# Editing a minibinder against a transport-associated protein

Target, a transport-associated OB type 2 domain-containing protein from Pseudomonadota (possibly just one domain): MRVELTRLQKRLNATMIYVTHDQVEAMTMADKIVVLNEGHVEQVGKPLDLYHTPKNRFVAGFIGSPAMNFLEGQIKAVNGQIIEVELEGGHQASVRCEISGSAKQGVSITLGVRPEALSPEGSGDSKIPGKVYAVERLGGETYLYLHTPEGREITVHAPGDKVVSTGDQISIGFTADKCHLFHENGEALERNSV

Starting binder, 85 residues: MKVSKYNGYYVQSFKDDDGKEYSFAARKDGPPLYPSDSSEEDLNELIDELSEELDEDEDEEIEDEEENAEIVKELFGPSAILVIQ

The predicted pose of the binder on its target:
Amino acid sequence: MRVELTRLQKRLNATMIYVTHDQVEAMTMADKIVVLNEGHVEQVGKPLDLYHTPKNRFVAGFIGSPAMNFLEGQIKAVNGQIIEVELEGGHQASVRCEISGSAKQGVSITLGVRPEALSPEGSGDSKIPGKVYAVERLGGETYLYLHTPEGREITVHAPGDKVVSTGDQISIGFTADKCHLFHENGEALERNSV
Amino acid sequence: MKVSKYNGYYVQSFKDDDGKEYSFAARKDGPPLYPSDSSEEDLNELIDELSEELDEDEDEEIEDEEENAEIVKELFGPSAILVIQ
């Protein structure tokens, strides 16, 4: 009895695995997390690894708040680790990405970029136009909600003191190293941890 | 996610990004059983100890991926996060 109880206690206390639907709790408390979607494991790893290196579009949109922005486009050129993309509406973007074997001119892709990686000042390697339709001020932080000319919604994080109004037309900037690319099936083009 | 049935539990296993394997057990009607970070074999031993039925249990791996996904979805819902501490 005592030996069996001790063995059971030891096995129960070695590692804890539990389920949550609270992303904030998971990102704060976990050594590692498993993201499940419709019964499938999408990704396992450290919270910040899932944030910075999502293996697919579901994880990229699920981890992080507000959700990552997604823009549809096609590959125009591949120059080493720089992929030139033409987005819907003819907007050009440069993305730094380790090449998967399927990155070729003409391939349809989704460009992902987080709200906090976008510049409402138009800074960076690439720009897209947007019209502000809502501003959410939270004191230390401001969120801009914009439409592209094509009607796509983009969320941009800005400093709390950013001077901006609904109706403003701005140039949304970003750098090549802050973008993500996803195949039509949702898998990331970027190299994932083994 | 690998899913198998063992002695009334759905035993689930996966590997993390370092290749370390984790297993845990769950049932529709009760709280999940979250043992050590041990292998599926250690989990089965724990299940046997708790179930008091140590005879010929069928260890059935569920090979239909759609069936596996539906089981996991029924256990945890359409989207969920497992936390490993």

The site centres on two target strands, Met16–Thr20 and Asp31–Asn37, with Phe58 and Phe62 on a nearby helix. The binder's last strand lies between those strands, hydrogen-bonding to both backbones.

All structures and binding effects here are computed, not measured. Each variant is built on and compared with the current lead, initially the starting binder. Residues are the binder's unless marked as the target's.

## Variant 1

Q: What does Ala80Ser/Ile81Tyr do in the last strand?

A: Predicted affinity is about unchanged, so the starting binder stays. Ser80 keeps alanine's contacts. The larger Tyr81 additionally reaches target His21, Asp22 and Ile63, and hydrogen-bonds to target Gln23 and the Phe62 backbone. Contacts lost by Phe14 and Tyr34 may offset this.

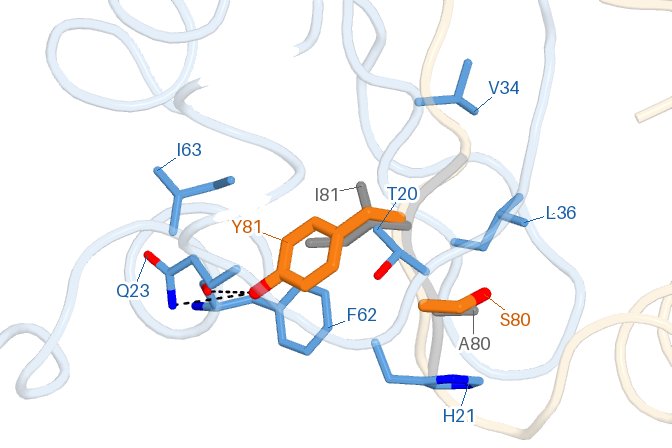
Ala80Ser/Ile81Tyr near target His21, Gln23 and Phe62, with old side chains gray, new ones orange and target residues blue. The close-ups each come from a single predicted structure, whose polar contacts are dashed; the discussion ignores those that don't recur across predictions.

## Variant 2

Q: What about Ser79Arg/Ala80Ser/Ile81Tyr?

A: Predicted affinity increases, making this the current lead. Only Arg79 distinguishes it from variant 1. Serine touched target Phe62; arginine lies against both target Phe58 and Phe62, though a backbone hydrogen bond to target His21 goes. Its flat, positive tip plausibly suits aromatic rings.

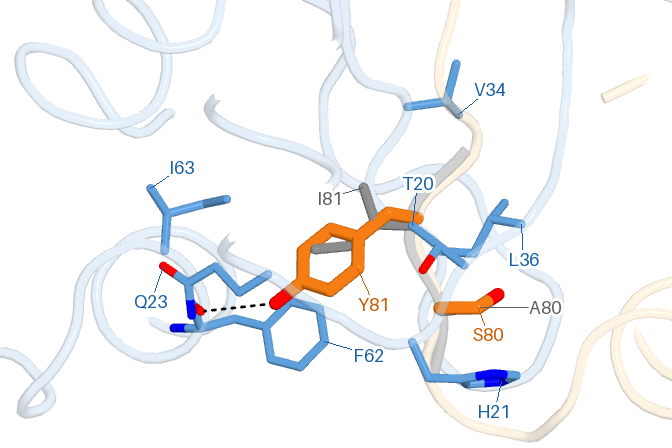
Ala80Ser/Ile81Tyr beside target Thr20, His21, Leu36 and Phe62.

## Variant 3

Q: How does Met1Val/Phe24Val/Ile84Val fare?

A: It is a predicted loss. Val1 still meets target Val41, and Val84 keeps its strand pairing while adding target Ile17. Val24, however, loses the phenylalanine's contact with Ile17 of the target. That lost hydrophobic cover is a possible cause.

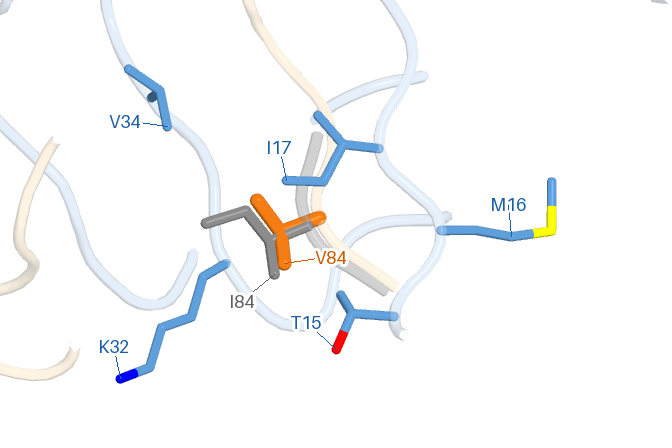
Ile84Val near target Ile17, Lys32 and Val34.

## Variant 4

Q: What follows from Asp16Asn/Glu66Val/Arg79Phe?

A: Predicted affinity decreases sharply. Neutral Asn16 gives up the salt bridge to target Lys32 and hydrogen-bonds to the target Val44 backbone; Asp18 loses its bridge too. Val66 drops a faint contact with target His40. Phe79 still meets both target phenylalanines, so the lost charge pairing may matter, though no edit is isolated.

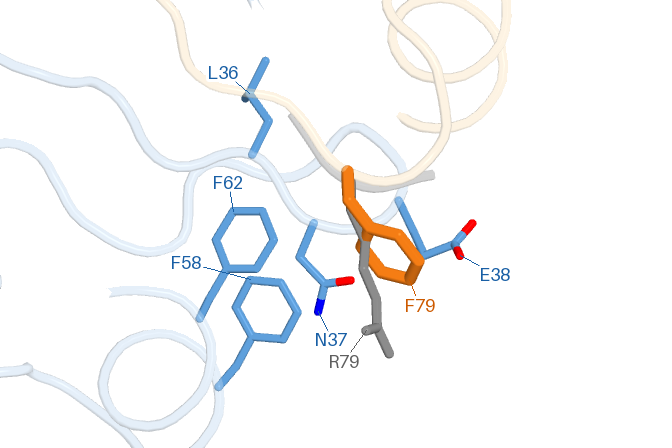
Arg79Phe near target Asn37, Glu38, Phe58 and Phe62.

## Variant 5

Q: How does Asp17Thr/Tyr22Phe/Pro31Leu compare?

A: It comes out behind in the prediction. Thr17 escapes a like-charge neighbour, target Asp49, but forfeits a salt bridge to target Lys32. Phe22 leaves target Thr15 and Ile17, which tyrosine covered. Leu31's new contact with target Leu5 apparently does not compensate.

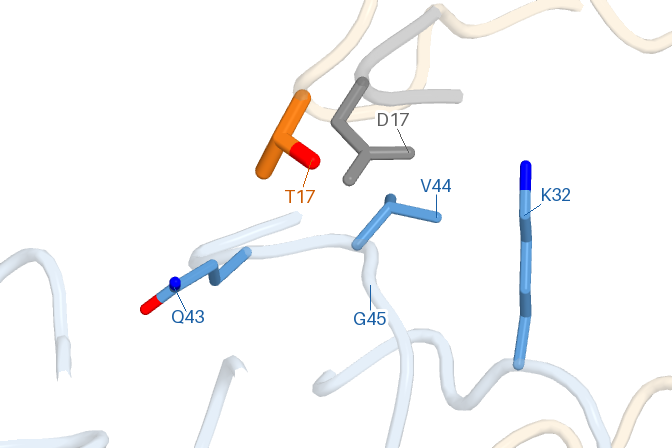
Asp17Thr near target Lys32 and Val44.

## Variant 6

Q: What happens with Phe24Lys/Ser36Val/Arg79Pro?

A: The predicted loss is large, and the binder cannot be placed reliably, so its contacts are unknown. Lysine puts charge where Phe24 met target Ile17, and proline removes a backbone NH from the last strand. Either could be disruptive. Ser36 had no lasting target contact.

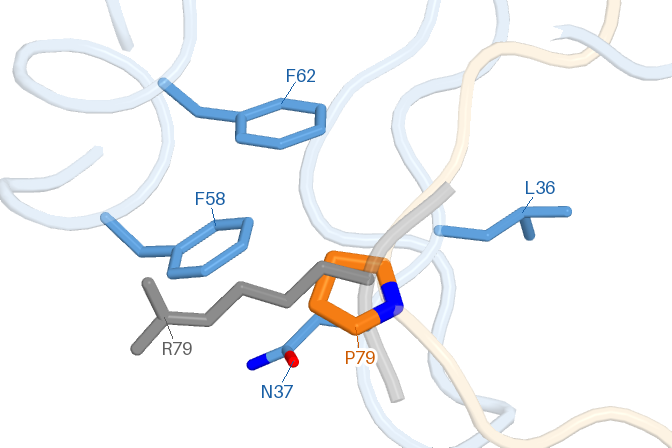
Arg79Pro near target Asn37, Phe58 and Phe62.

## Variant 7

Q: What does the loop edit Leu33Asn do?

A: It gives a predicted gain and becomes the current lead. Leucine had no lasting target contact, and asparagine only grazes the target around Met16–Tyr18. Neighbouring Tyr34, however, gains a backbone hydrogen bond with target Ile17 and contact with target Val19. Asparagine may favor a loop shape that pairs with this strand.

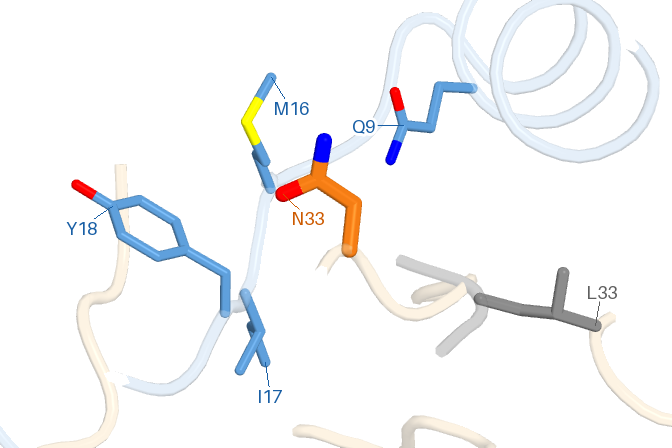
Leu33Asn near target Met16, Ile17 and Tyr18, with the old binder overlaid on the new pose.

## Variant 8

Q: How does Ala69Arg fare in the second helix?

A: It is a poorer predicted binder. Alanine sits against target Gly39 and His40, whereas arginine keeps only the glycine. Farther away, Tyr34 loses target Tyr18 and Val19. This close approach probably suits a small side chain.

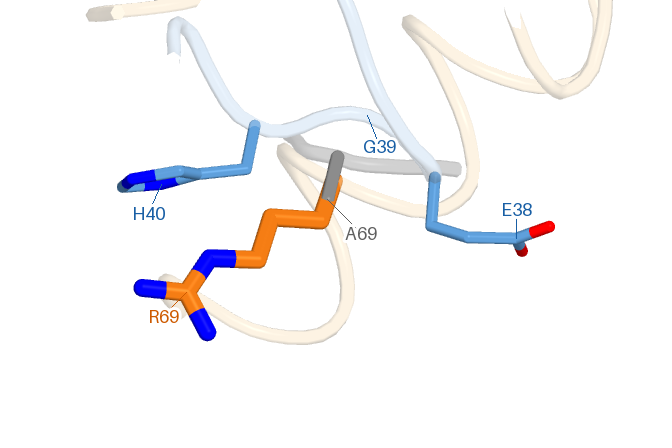
Ala69Arg beside target Glu38, Gly39 and His40.

## Variant 9

Q: What comes of the loop edits Asp17Tyr/Pro35Met/Ser36Thr?

A: Predicted affinity is lower. Tyr17 trades the salt bridge to target Lys32 for contact with target Lys55. Met35 and Thr36 form new hydrogen bonds to the target backbone at Leu12, Asn13 and Thr15, but Tyr34 loses its bond to target Ile17. The new interactions seem worth less than those displaced.

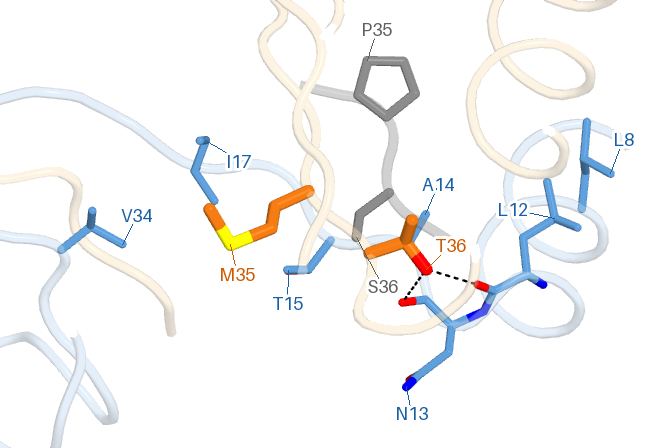
Pro35Met/Ser36Thr near target Leu12, Asn13, Thr15 and Ile17.

## Variant 10

Q: How does Glu49Asp/Arg79Ile/Leu82Phe compare?

A: Predicted affinity decreases. The shorter Asp49 lacks glutamate's salt bridge to target Arg11, and Ile79 keeps target Phe62 but loses Phe58. Phe82 meets target Val19, Val34 and Leu36, as leucine did. Tyr34's backbone bond also disappears, leaving several possible causes.

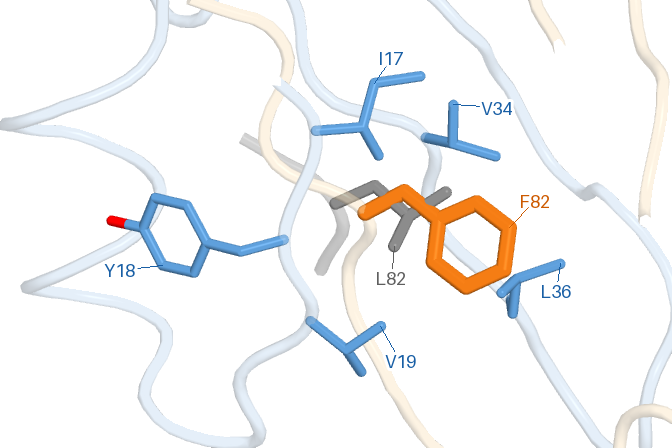
Leu82Phe near target Val19, Val34 and Leu36.

## Variant 11

Q: What does Ser23Ile/Glu74Ser change?

A: It comes out ahead in the prediction and becomes the current lead. Neither position holds a target contact before or after, so contacts do not explain this. Isoleucine generally suits strands and might steady the binder's third strand, but the edits are not tested separately.

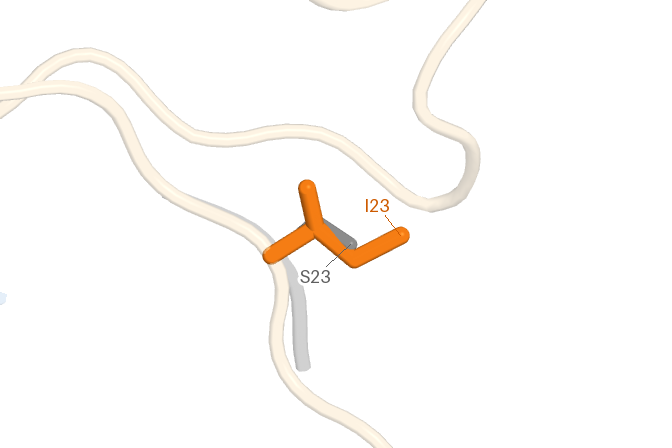
Ser23Ile, with no target residue close enough to draw.

## Variant 12

Q: What is the effect of Leu54Glu/Val72Thr?

A: Predicted affinity holds about level, and the current lead stays. Loop position 54 remains off the interface. Threonine, shaped much like valine, preserves the contacts with target Leu36 and Gly39, suggesting that a hydroxyl is tolerated here.

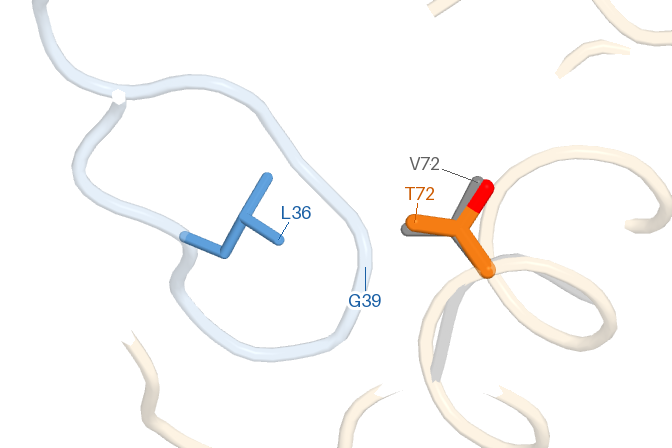
Val72Thr beside target Leu36 and Gly39.

## Variant 13

Q: What does Asp48Glu do in the first helix?

A: The result is a predicted loss. The edit lengthens the side chain while keeping its charge, and neither residue holds a target contact. The interface offers no clear explanation.

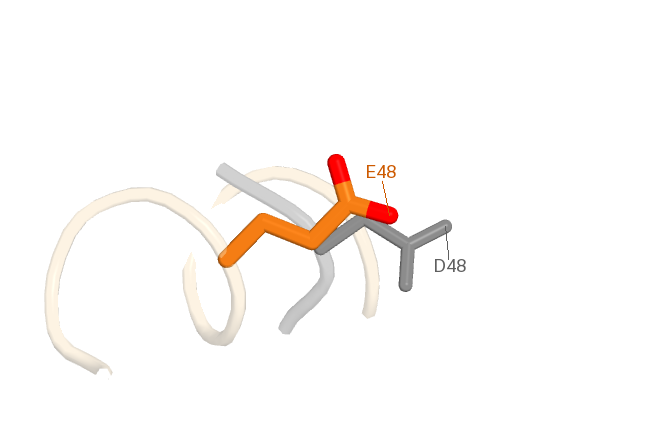
Asp48Glu, with no target residue near enough to show.

## Variant 14

Q: What happens with Asn33Leu, which restores the starting residue?

A: Predicted affinity is lower. Asparagine's light contacts vanish, and Tyr34 loses both its backbone bond to target Ile17 and its contacts with target Tyr18 and Val19. This mirrors variant 7, supporting the inference that Asn33 helps position its neighbour.

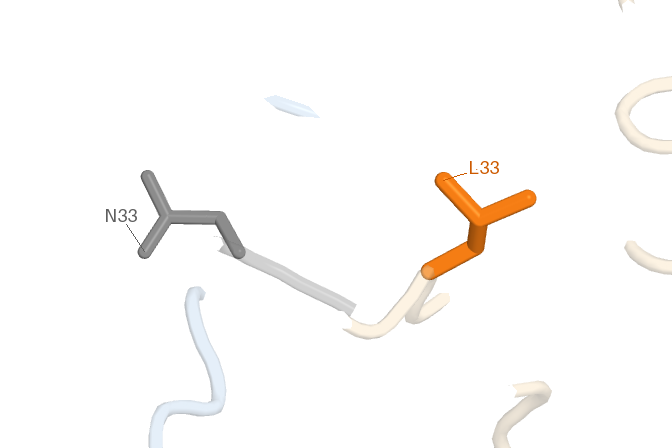
Asn33Leu, with the old binder overlaid on the new pose and no target residue in drawing range.

## Variant 15

Q: How does Gly30Leu/Glu70Lys fare?

A: It falls behind in the prediction. Leu30 only brushes target Met1, and position 70 stays off the interface despite its reversed charge. Tyr34 loses target Tyr18 and Val19, perhaps because replacing a flexible glycine reshapes the loop.

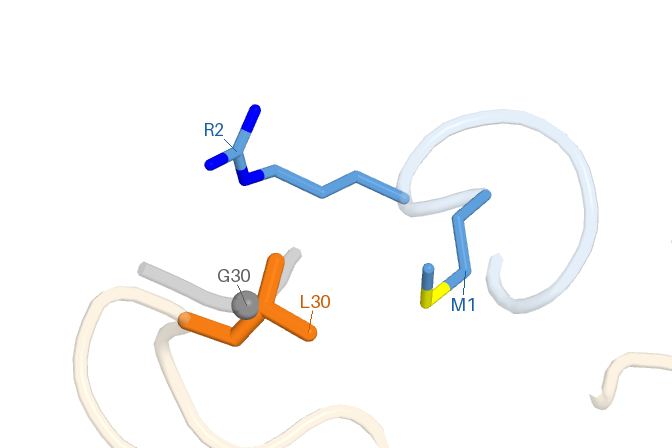
Gly30Leu near target Met1 and Arg2.

## Variant 16

Q: What follows from Glu66Leu/Val72Leu in the second helix?

A: This is a poorer predicted binder. Leu66 loses glutamate's faint contact with target His40. Leu72 keeps target Gly39 but loses Leu36, which both valine and threonine reach. Compact, beta-branched side chains may fit better there.

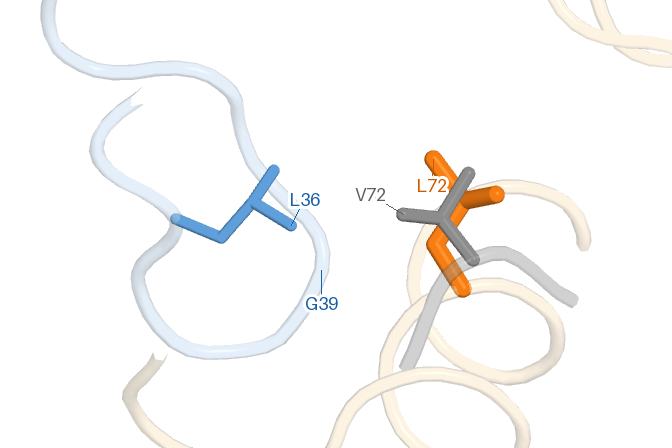
Val72Leu beside target Leu36 and Gly39.

## Variant 17

Q: What does Ser51Val/Ala69Ile do?

A: Predicted affinity drops steeply, and the binder shifts on the target. Ile69 loses alanine's contacts with target Gly39 and His40, while Asp17 loses its salt bridge to target Lys32. Position 51 remains off the interface. Bulk at 69 is the likelier cause given variant 8, though Ser51Val may contribute.

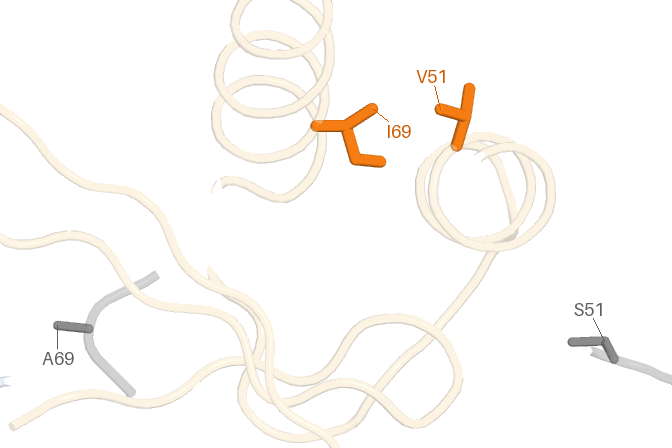
Ser51Val/Ala69Ile, with the old binder overlaid on the new pose and no target residue close enough to draw.

## The final design

The best design is variant 11, carrying Ser23Ile/Leu33Asn/Glu74Ser/Ser79Arg/Ala80Ser/Ile81Tyr. Its predicted affinity is far higher than the starting binder's, and its interface is modelled with confidence.

Final sequence: MKVSKYNGYYVQSFKDDDGKEYIFAARKDGPPNYPSDSSEEDLNELIDELSEELDEDEDEEIEDEEENAEIVKSLFGPRSYLVIQ

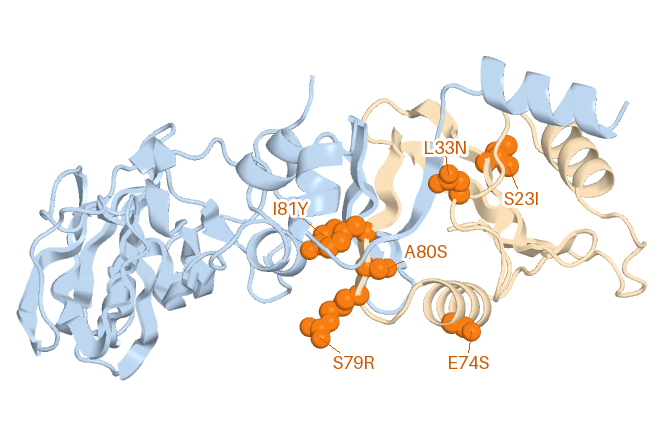
The final complex, with the target pale blue, the binder pale orange and side chains that differ from the start as orange spheres.

## What this target wants

The predictions favor a strand at binder positions 80–85 that pairs with both target strands, with hydrophobic Leu82, Val83 and Ile84 covering their nonpolar surfaces. Position 81 accepts isoleucine or tyrosine, and arginine is favored at 79, against target Phe58 and Phe62.

Around that core, they favor Asn33, which appears to help Tyr34 pair with target Ile17, and aromatic Phe24 against that same target residue. The second helix suits a small residue at 69 and valine or threonine at 72, with Phe76 covering target Val19 and Leu36 and Lys73 pairing with target Glu38. Aspartates 16–18 complement target Lys32, although the evidence for them, as for Phe24, comes from combined edits.

The predictions argue against bulk at 69, leucine at 33 and, less certainly, removing those aspartates or placing proline at 79. Extra contacts alone do not ensure a predicted gain, and edits away from the interface can move the prediction either way.